# Fitting an antibody to an acidic loop and its nonpolar neighbours

How can one binder satisfy both carboxylates, which are costly to take out of water, and hydrophobic side chains that favor burial? The phosphopantetheine-binding protein of Dolichospermum circinale presents the two side by side. All structures and binding outcomes here are computer predictions, with no measurement behind them.

Target: MNNRQEILEILGEAMEINSAELTEETVLESLGDAWDSVAILSVISIIDSHAQTSIPVNLIVESKTIKNLIDLVYKNDN

Starting antibody Fv: VH: EVKLVESGGGLVKPGGSLKLSCAASGFTFSDYSMSWVRQSPEKRLEWVAEVKRERERKYYPDTVTGRFTISRDNAKNILYLEMSSLRSEDTAMYYCTRLYRGDTPFEIMDYWGQGTLVTVSA VL: DILLTQSPASLSASVGETVTITCRASENVLKYLAWYQQKQGKSPQLLVYNANNLAEGVPSRFSGSGSDTQFSLKINTLQPEDFGTYYCQHNFLLPPTFGGGTKLEIK

Structure prediction before any mutation:
Amino acid sequence: MNNRQEILEILGEAMEINSAELTEETVLESLGDAWDSVAILSVISIIDSHAQTSIPVNLIVESKTIKNLIDLVYKNDN
Amino acid sequence: EVKLVESGGGLVKPGGSLKLSCAASGFTFSDYSMSWVRQSPEKRLEWVAEVKRERERKYYPDTVTGRFTISRDNAKNILYLEMSSLRSEDTAMYYCTRLYRGDTPFEIMDYWGQGTLVTVSA
Amino acid sequence: DILLTQSPASLSASVGETVTITCRASENVLKYLAWYQQKQGKSPQLLVYNANNLAEGVPSRFSGSGSDTQFSLKINTLQPEDFGTYYCQHNFLLPPTFGGGTKLEIK
């Protein structure tokens, strides 16, 4: 299980964004074309490979922030 | 009034090349992703290229990858499609489309041009 | 690639009738399905987006419904100008793909 910073960096790579410019508070729509249907396909794969449970795709699509995406990876860690 | 006007179609032999243009007016061109969609003689519609508004990321289906290149000139408000190694199955009406992004990243083809005909025949 | 299967392939109906055209996706596309109308000799025009939202200027006799893998376009009280071909298209993941079309002929 990767830590939250590692997941953030992997997400930045999938969106082709310098991860030094991302925080968990970053709003996905503020990323413009970097948050597009291609990015979402990559993010689905990342979350599927790092989460302990199967995450419904609609939750990924409905995410608003980087934090929302990272939280899905750890959804059952409570 | 949003207007998209394609040009550059014509008759070419297999293996040939063409460059299509789409002149855009009535909107801020650089604010929109753009795409090309073709319609075969059998009336089947196929998306063949897309260019994003930012960083000009470009995407293609496997059927045309390596043969087609989409590009845009935001100063002139023109979208292009360069086609090479043309085959008879590339015969189609080629439409320029504008992609609208609302509150989700899933873009909608909200305006279409009238098309330009490409015929690939020996 | 996500395959869209439209049904029926062709349809004849009289002015004033109500018709329904269906579109089935081979994979879940959530709500990200659009409908286009193409009149003979013209380019396609957007009718419905995101399953059930009418595009600007589209008459209220058109309505879209469905989600996930099963979608419908309903045309109430057909008018002479409604004949043509209707296409569904998903805009969920690349590549966007189109259904094979439904040709609507006015009886």

Numbering runs sequentially along each chain. At the outset, heavy-chain CDR-H2 and CDR-H3 face the acidic region around target D33 and D36, while the light chain covers target V38, L41 and V61. Each round modifies the current lead and is judged against it.

## The light-chain loops

What is light-chain F92L+L94T likely to do to binding? Likely enhance it, so this pair enters the current lead. L92 grazes target S37 and V61 as phenylalanine did, and T94 keeps leucine's contact with target V38, while heavy-chain E54 loses some contact with target D33. Smaller side chains may fit more easily, but this round cannot divide the credit.

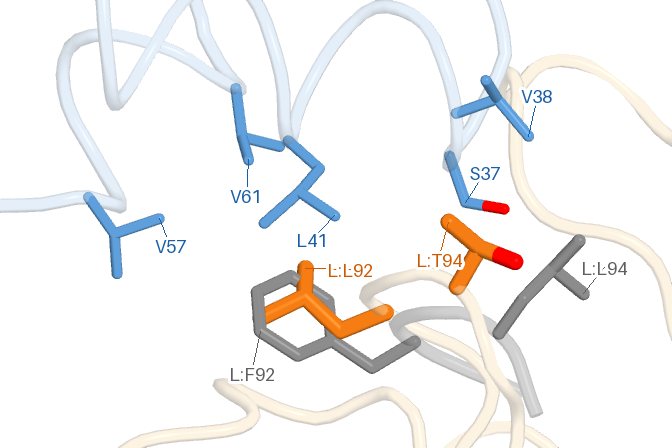
Light-chain F92L+L94T beside target S37, V38, L41, V57 and V61, with old side chains gray, new ones orange and target residues blue. Each close-up shows one of several predicted models, with close polar atoms joined by dashes; the description keeps to bonds found in a majority of the models.

How does light-chain L30E affect recognition? Predicted recognition suffers badly. Leucine lies against target N58 and V61. Glutamate hydrogen-bonds to the N58 backbone but leaves V61 and brings its charge near target E62. Repulsion and lost hydrophobic contact probably outweigh the new bond.

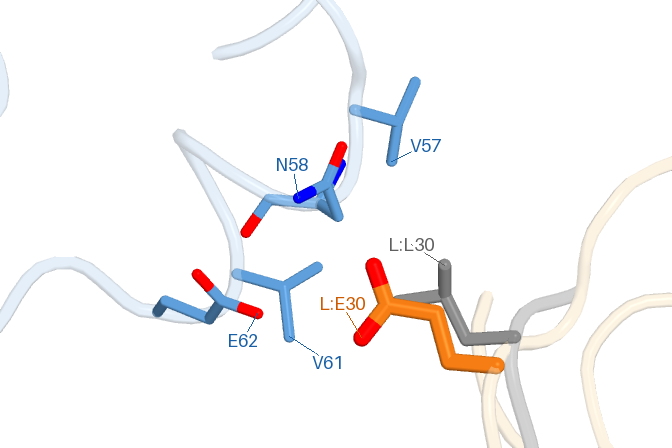
Light-chain L30E near target V57, N58, V61 and E62.

## Around the acidic loop and adjoining helices

What does heavy-chain K52Y + light-chain N28W do to affinity? It sharply reduces predicted affinity, and the model cannot place the antibody reliably. K52 forms a salt bridge with target D36, whereas N28 has no consistent target contact. Losing the charge is a plausible cause, though the tryptophan may contribute.

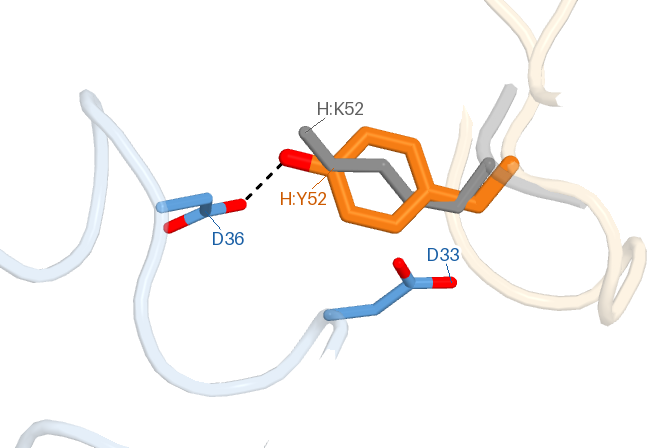
Heavy-chain K52Y beside target D33 and D36.

What should we expect from heavy-chain F106T? Likely little change in binding, and the lead keeps phenylalanine. Its ring rests against target S37, I40 and V61, while threonine only brushes S37. Heavy-chain R57 gains contact with target D33, which may compensate, but the ring appears dispensable.

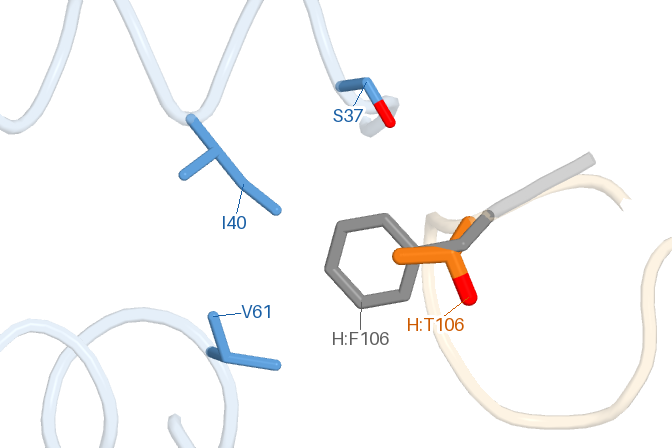
Heavy-chain F106T near target S37, I40 and V61.

How well is the target recognised after light-chain L92T? Far less well, the model predicts. Leucine skims target S37 and V61, and threonine reaches only S37. Such a small contact change hardly explains the drop, though leucine may also help shape CDR-L3.

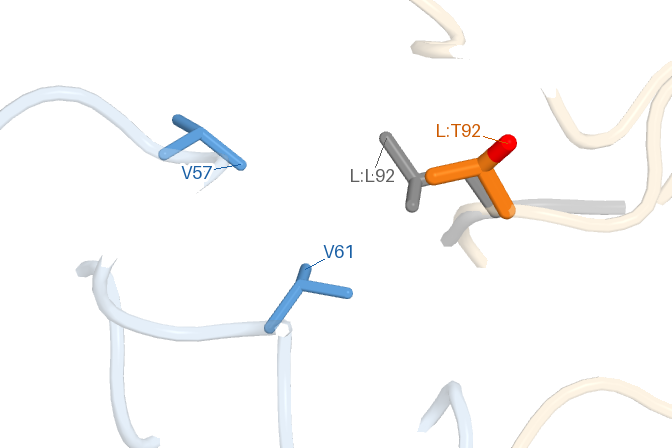
Light-chain L92T near target V57 and V61.

Does light-chain L93R change affinity? Computed affinity falls steeply, with no dependable binding geometry left. Leucine sits against target L41, and a long, charged arginine is probably hard to accommodate on that nonpolar surface.

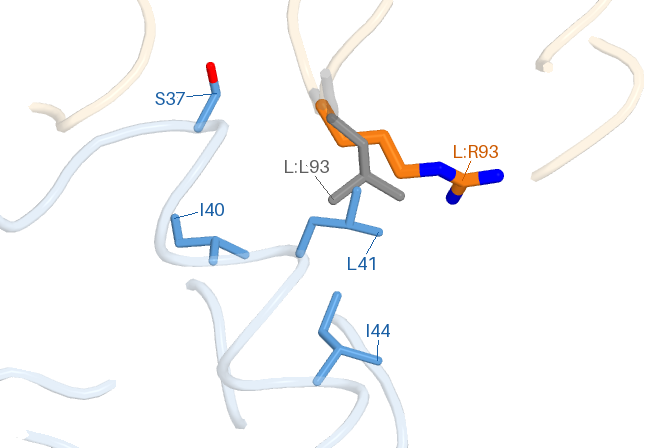
Light-chain L93R facing target S37, I40, L41 and I44.

## Heavy-chain CDR-H3 and CDR-H2

What is heavy-chain F106G likely to do to binding? Likely diminish it greatly. Glycine keeps none of the ring's contacts with target S37, I40 and V61, and heavy-chain R57 leaves target A34. Since threonine is tolerated, the trouble may be a more flexible loop or the complete absence of a side chain.

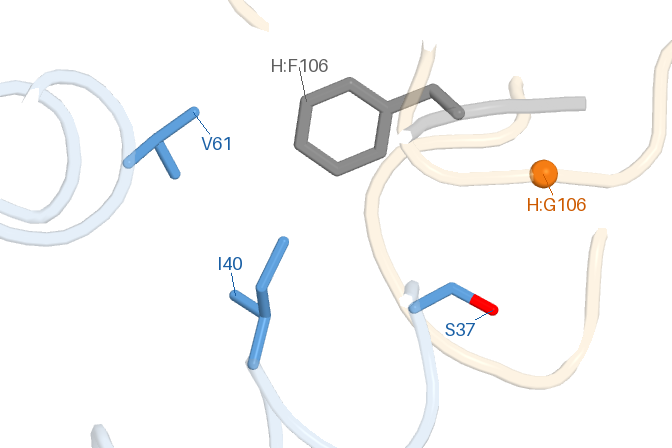
Heavy-chain F106G near target S37, I40 and V61.

What happens to recognition with heavy-chain D103H? Predicted recognition improves, and H103 joins the current lead. Aspartate scarcely meets target E29, whereas histidine lies against it and forms a hydrogen bond. Exchanging a like charge for a hydrogen-bond donor plausibly suits this carboxylate.

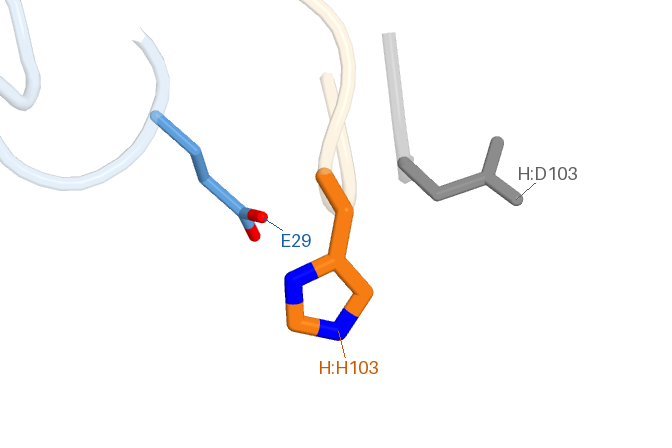
Heavy-chain D103H beside target E29.

Where does heavy-chain R53F+H103I leave affinity? Lower, by prediction. Position 53 gives up its salt bridge and backbone hydrogen bond to target D33, and position 103 its hydrogen bond to target E29. Both nonpolar replacements make only glancing contact with these acids, and either could be responsible.

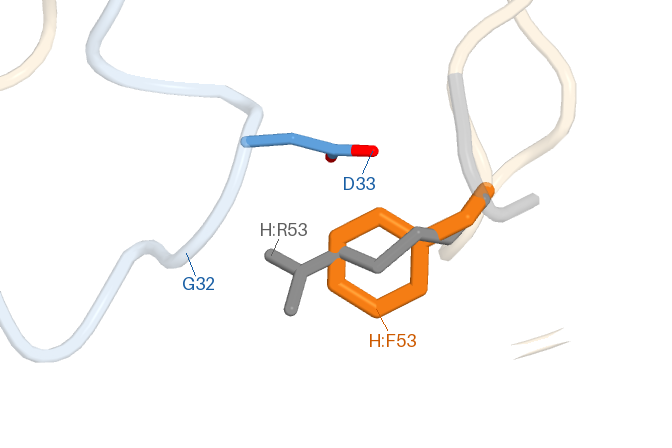
Heavy-chain R53F near target G32 and D33.

## CDR-L3 and the heavy-chain contacts with target acids

What does light-chain T94L, a return to the starting residue, mean for binding? Likely a large loss. Both side chains contact target V38, so that contact does not explain it. Elsewhere, heavy-chain E107 approaches the like-charged target D33, among other shifts, suggesting that leucine alters how the antibody sits. This reversal supports threonine's value in the current lead but leaves F92L's share unknown.

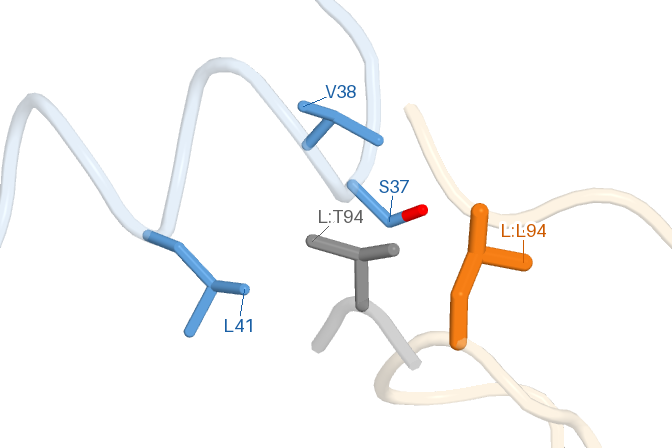
Light-chain T94L beside target S37, V38 and L41.

How does recognition respond to heavy-chain K52N? It suffers severely in the model. Asparagine still touches target D33 but loses lysine's contact and salt bridge with target D36, despite a new hydrogen bond from light-chain T94 to target S37. With K52 changed alone, we have firmer grounds to infer that its charge and reach matter.

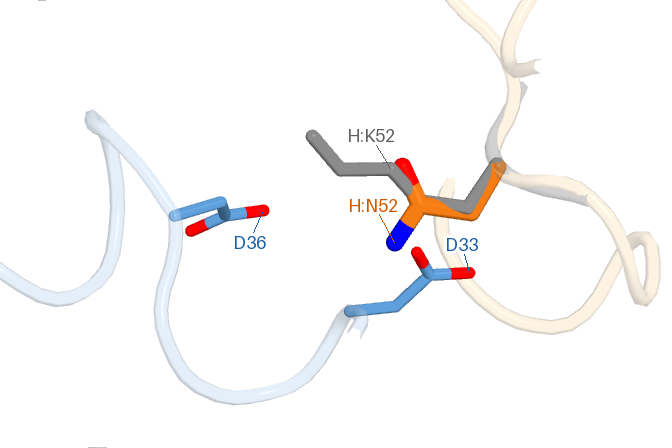
Heavy-chain K52N beside target D33 and D36.

What does heavy-chain H103Y do to affinity? It reduces the expected affinity. Tyrosine remains against target E29 but lacks histidine's hydrogen bond. An aromatic ring alone seems insufficient, and tyrosine's donor may be in the wrong place.

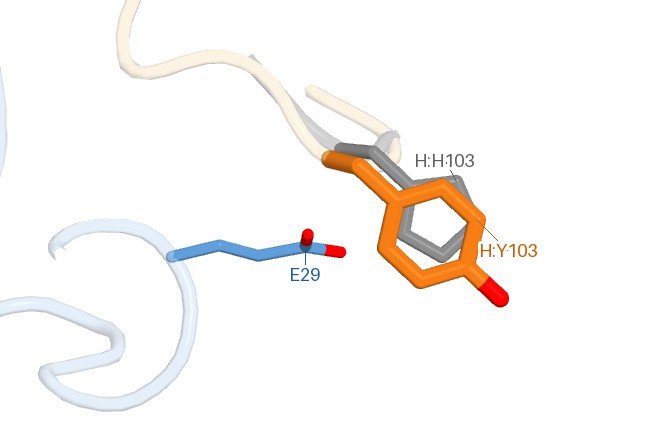
Heavy-chain H103Y beside target E29.

How is binding likely to fare with heavy-chain K52A+R101I? Much worse, with no trustworthy arrangement of the complex. Besides K52's bridge to target D36, the pair removes the arginine that now bridges to target D33 and hydrogen-bonds to the backbone of target G32 and W35. The acidic loop probably misses these partners, but R101's separate importance remains untested.

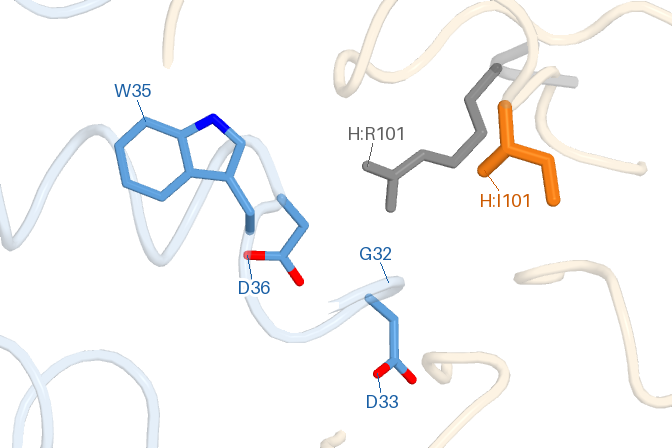
Heavy-chain R101I near target G32, D33, W35 and D36.

## The surface from target W35 to V61

What is the effect of light-chain L93V on recognition? It improves in the prediction, and V93 is carried forward. Leucine contacts target L41, while valine reaches both I40 and L41. Neighbouring light-chain T94 also gains a backbone-to-backbone hydrogen bond with target S37. A shorter hydrophobic side chain may let the loop settle closer.

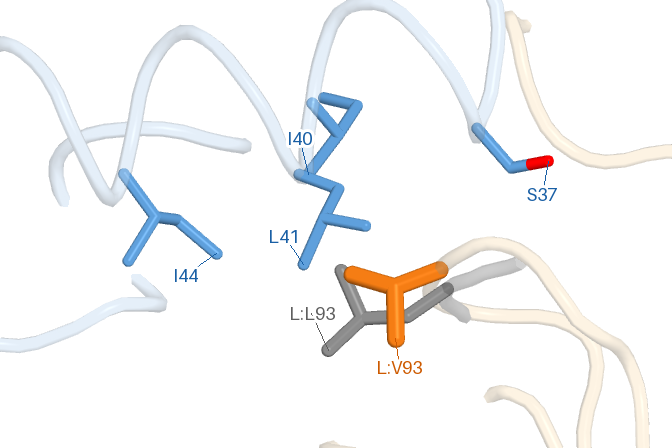
Light-chain L93V facing target S37, I40, L41 and I44.

What becomes of affinity with light-chain L92A? Predicted affinity drops sharply, and the antibody's placement becomes uncertain. Leucine only lightly touches target S37, I40, V57 and V61. Yet threonine and alanine both fare poorly, suggesting that its nonpolar bulk fills space or supports the loop.

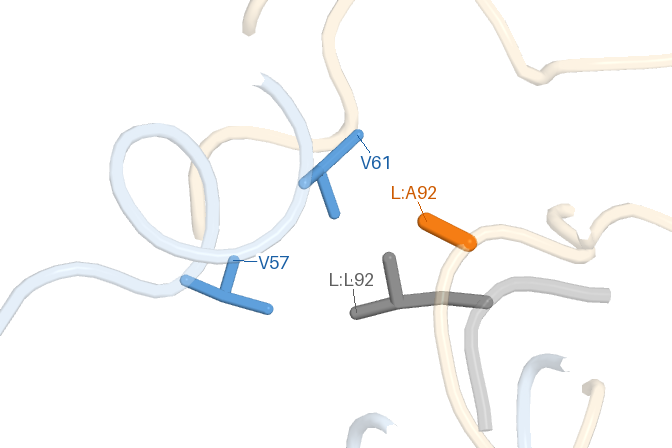
Light-chain L92A near target V57 and V61.

What is heavy-chain P105L likely to do to binding? Likely weaken it greatly. Leucine retains proline's contacts with target W35, D36 and I40 but loses the backbone hydrogen bond with target S37. Heavy-chain R53 and E54 also lose their backbone bonds to target D33. Proline's rigidity may hold a geometry on which both heavy-chain loops depend.

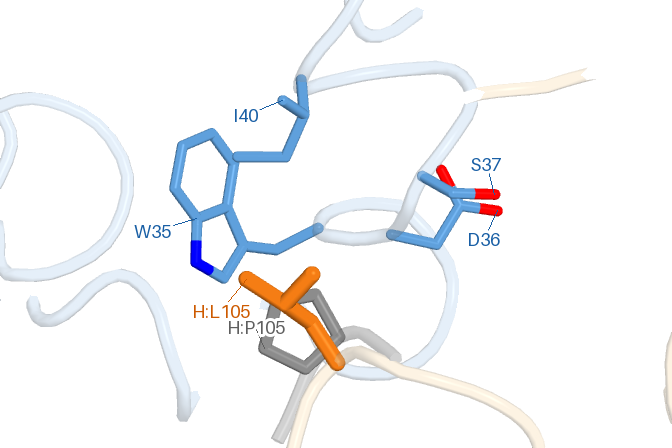
Heavy-chain P105L against target W35, D36, S37 and I40.

How does light-chain Y32L affect recognition? Predicted recognition looks essentially the same, so tyrosine stays. Its contact with target V61 disappears, while light-chain L92 settles against target V57, perhaps offsetting the loss.

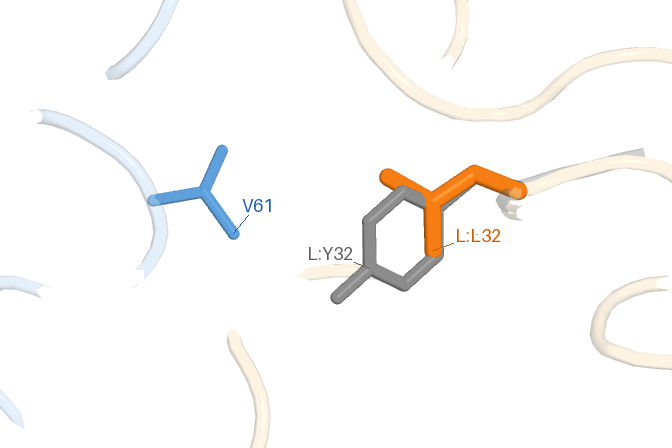
Light-chain Y32L near target V61.

## What this target asks of a binder

The best design overall combines heavy-chain D103H with light-chain F92L+L93V+L94T. It is predicted to bind far better than the starting antibody, with a confidently modelled interface.

Final antibody Fv: VH: EVKLVESGGGLVKPGGSLKLSCAASGFTFSDYSMSWVRQSPEKRLEWVAEVKRERERKYYPDTVTGRFTISRDNAKNILYLEMSSLRSEDTAMYYCTRLYRGHTPFEIMDYWGQGTLVTVSA VL: DILLTQSPASLSASVGETVTITCRASENVLKYLAWYQQKQGKSPQLLVYNANNLAEGVPSRFSGSGSDTQFSLKINTLQPEDFGTYYCQHNLVTPPTFGGGTKLEIK

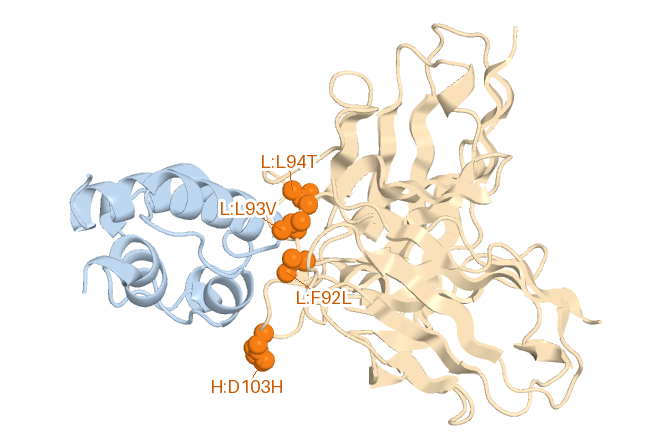
The final complex, with the target pale blue, the antibody pale orange and side chains that differ from the start as orange spheres.

At the acidic loop, the predictions favor positive charges and well-placed hydrogen-bond donors. The clearest cases are heavy-chain K52 at target D36 and heavy-chain H103 at target E29. Heavy-chain R53 and R101 pair with target D33, and heavy-chain R57 with target E16, though none is tested alone. Heavy-chain 105 favors proline, probably for its backbone shape.

On the helices, the predictions favor carefully sized side chains in the light chain: leucine at 30 and 92, valine at 93 against target I40 and L41, and compact threonine at 94 beside target V38. Heavy-chain 106 accepts threonine and light-chain 32 accepts leucine, so neither seems to need its ring.

The modelled results argue against removing partners for the target's acids, putting a negative charge near target E62, or facing target L41 with arginine. They also discourage shrinking light-chain L92, restoring leucine at light-chain 94, and loosening CDR-H3 by replacing its proline or placing glycine at heavy-chain 106.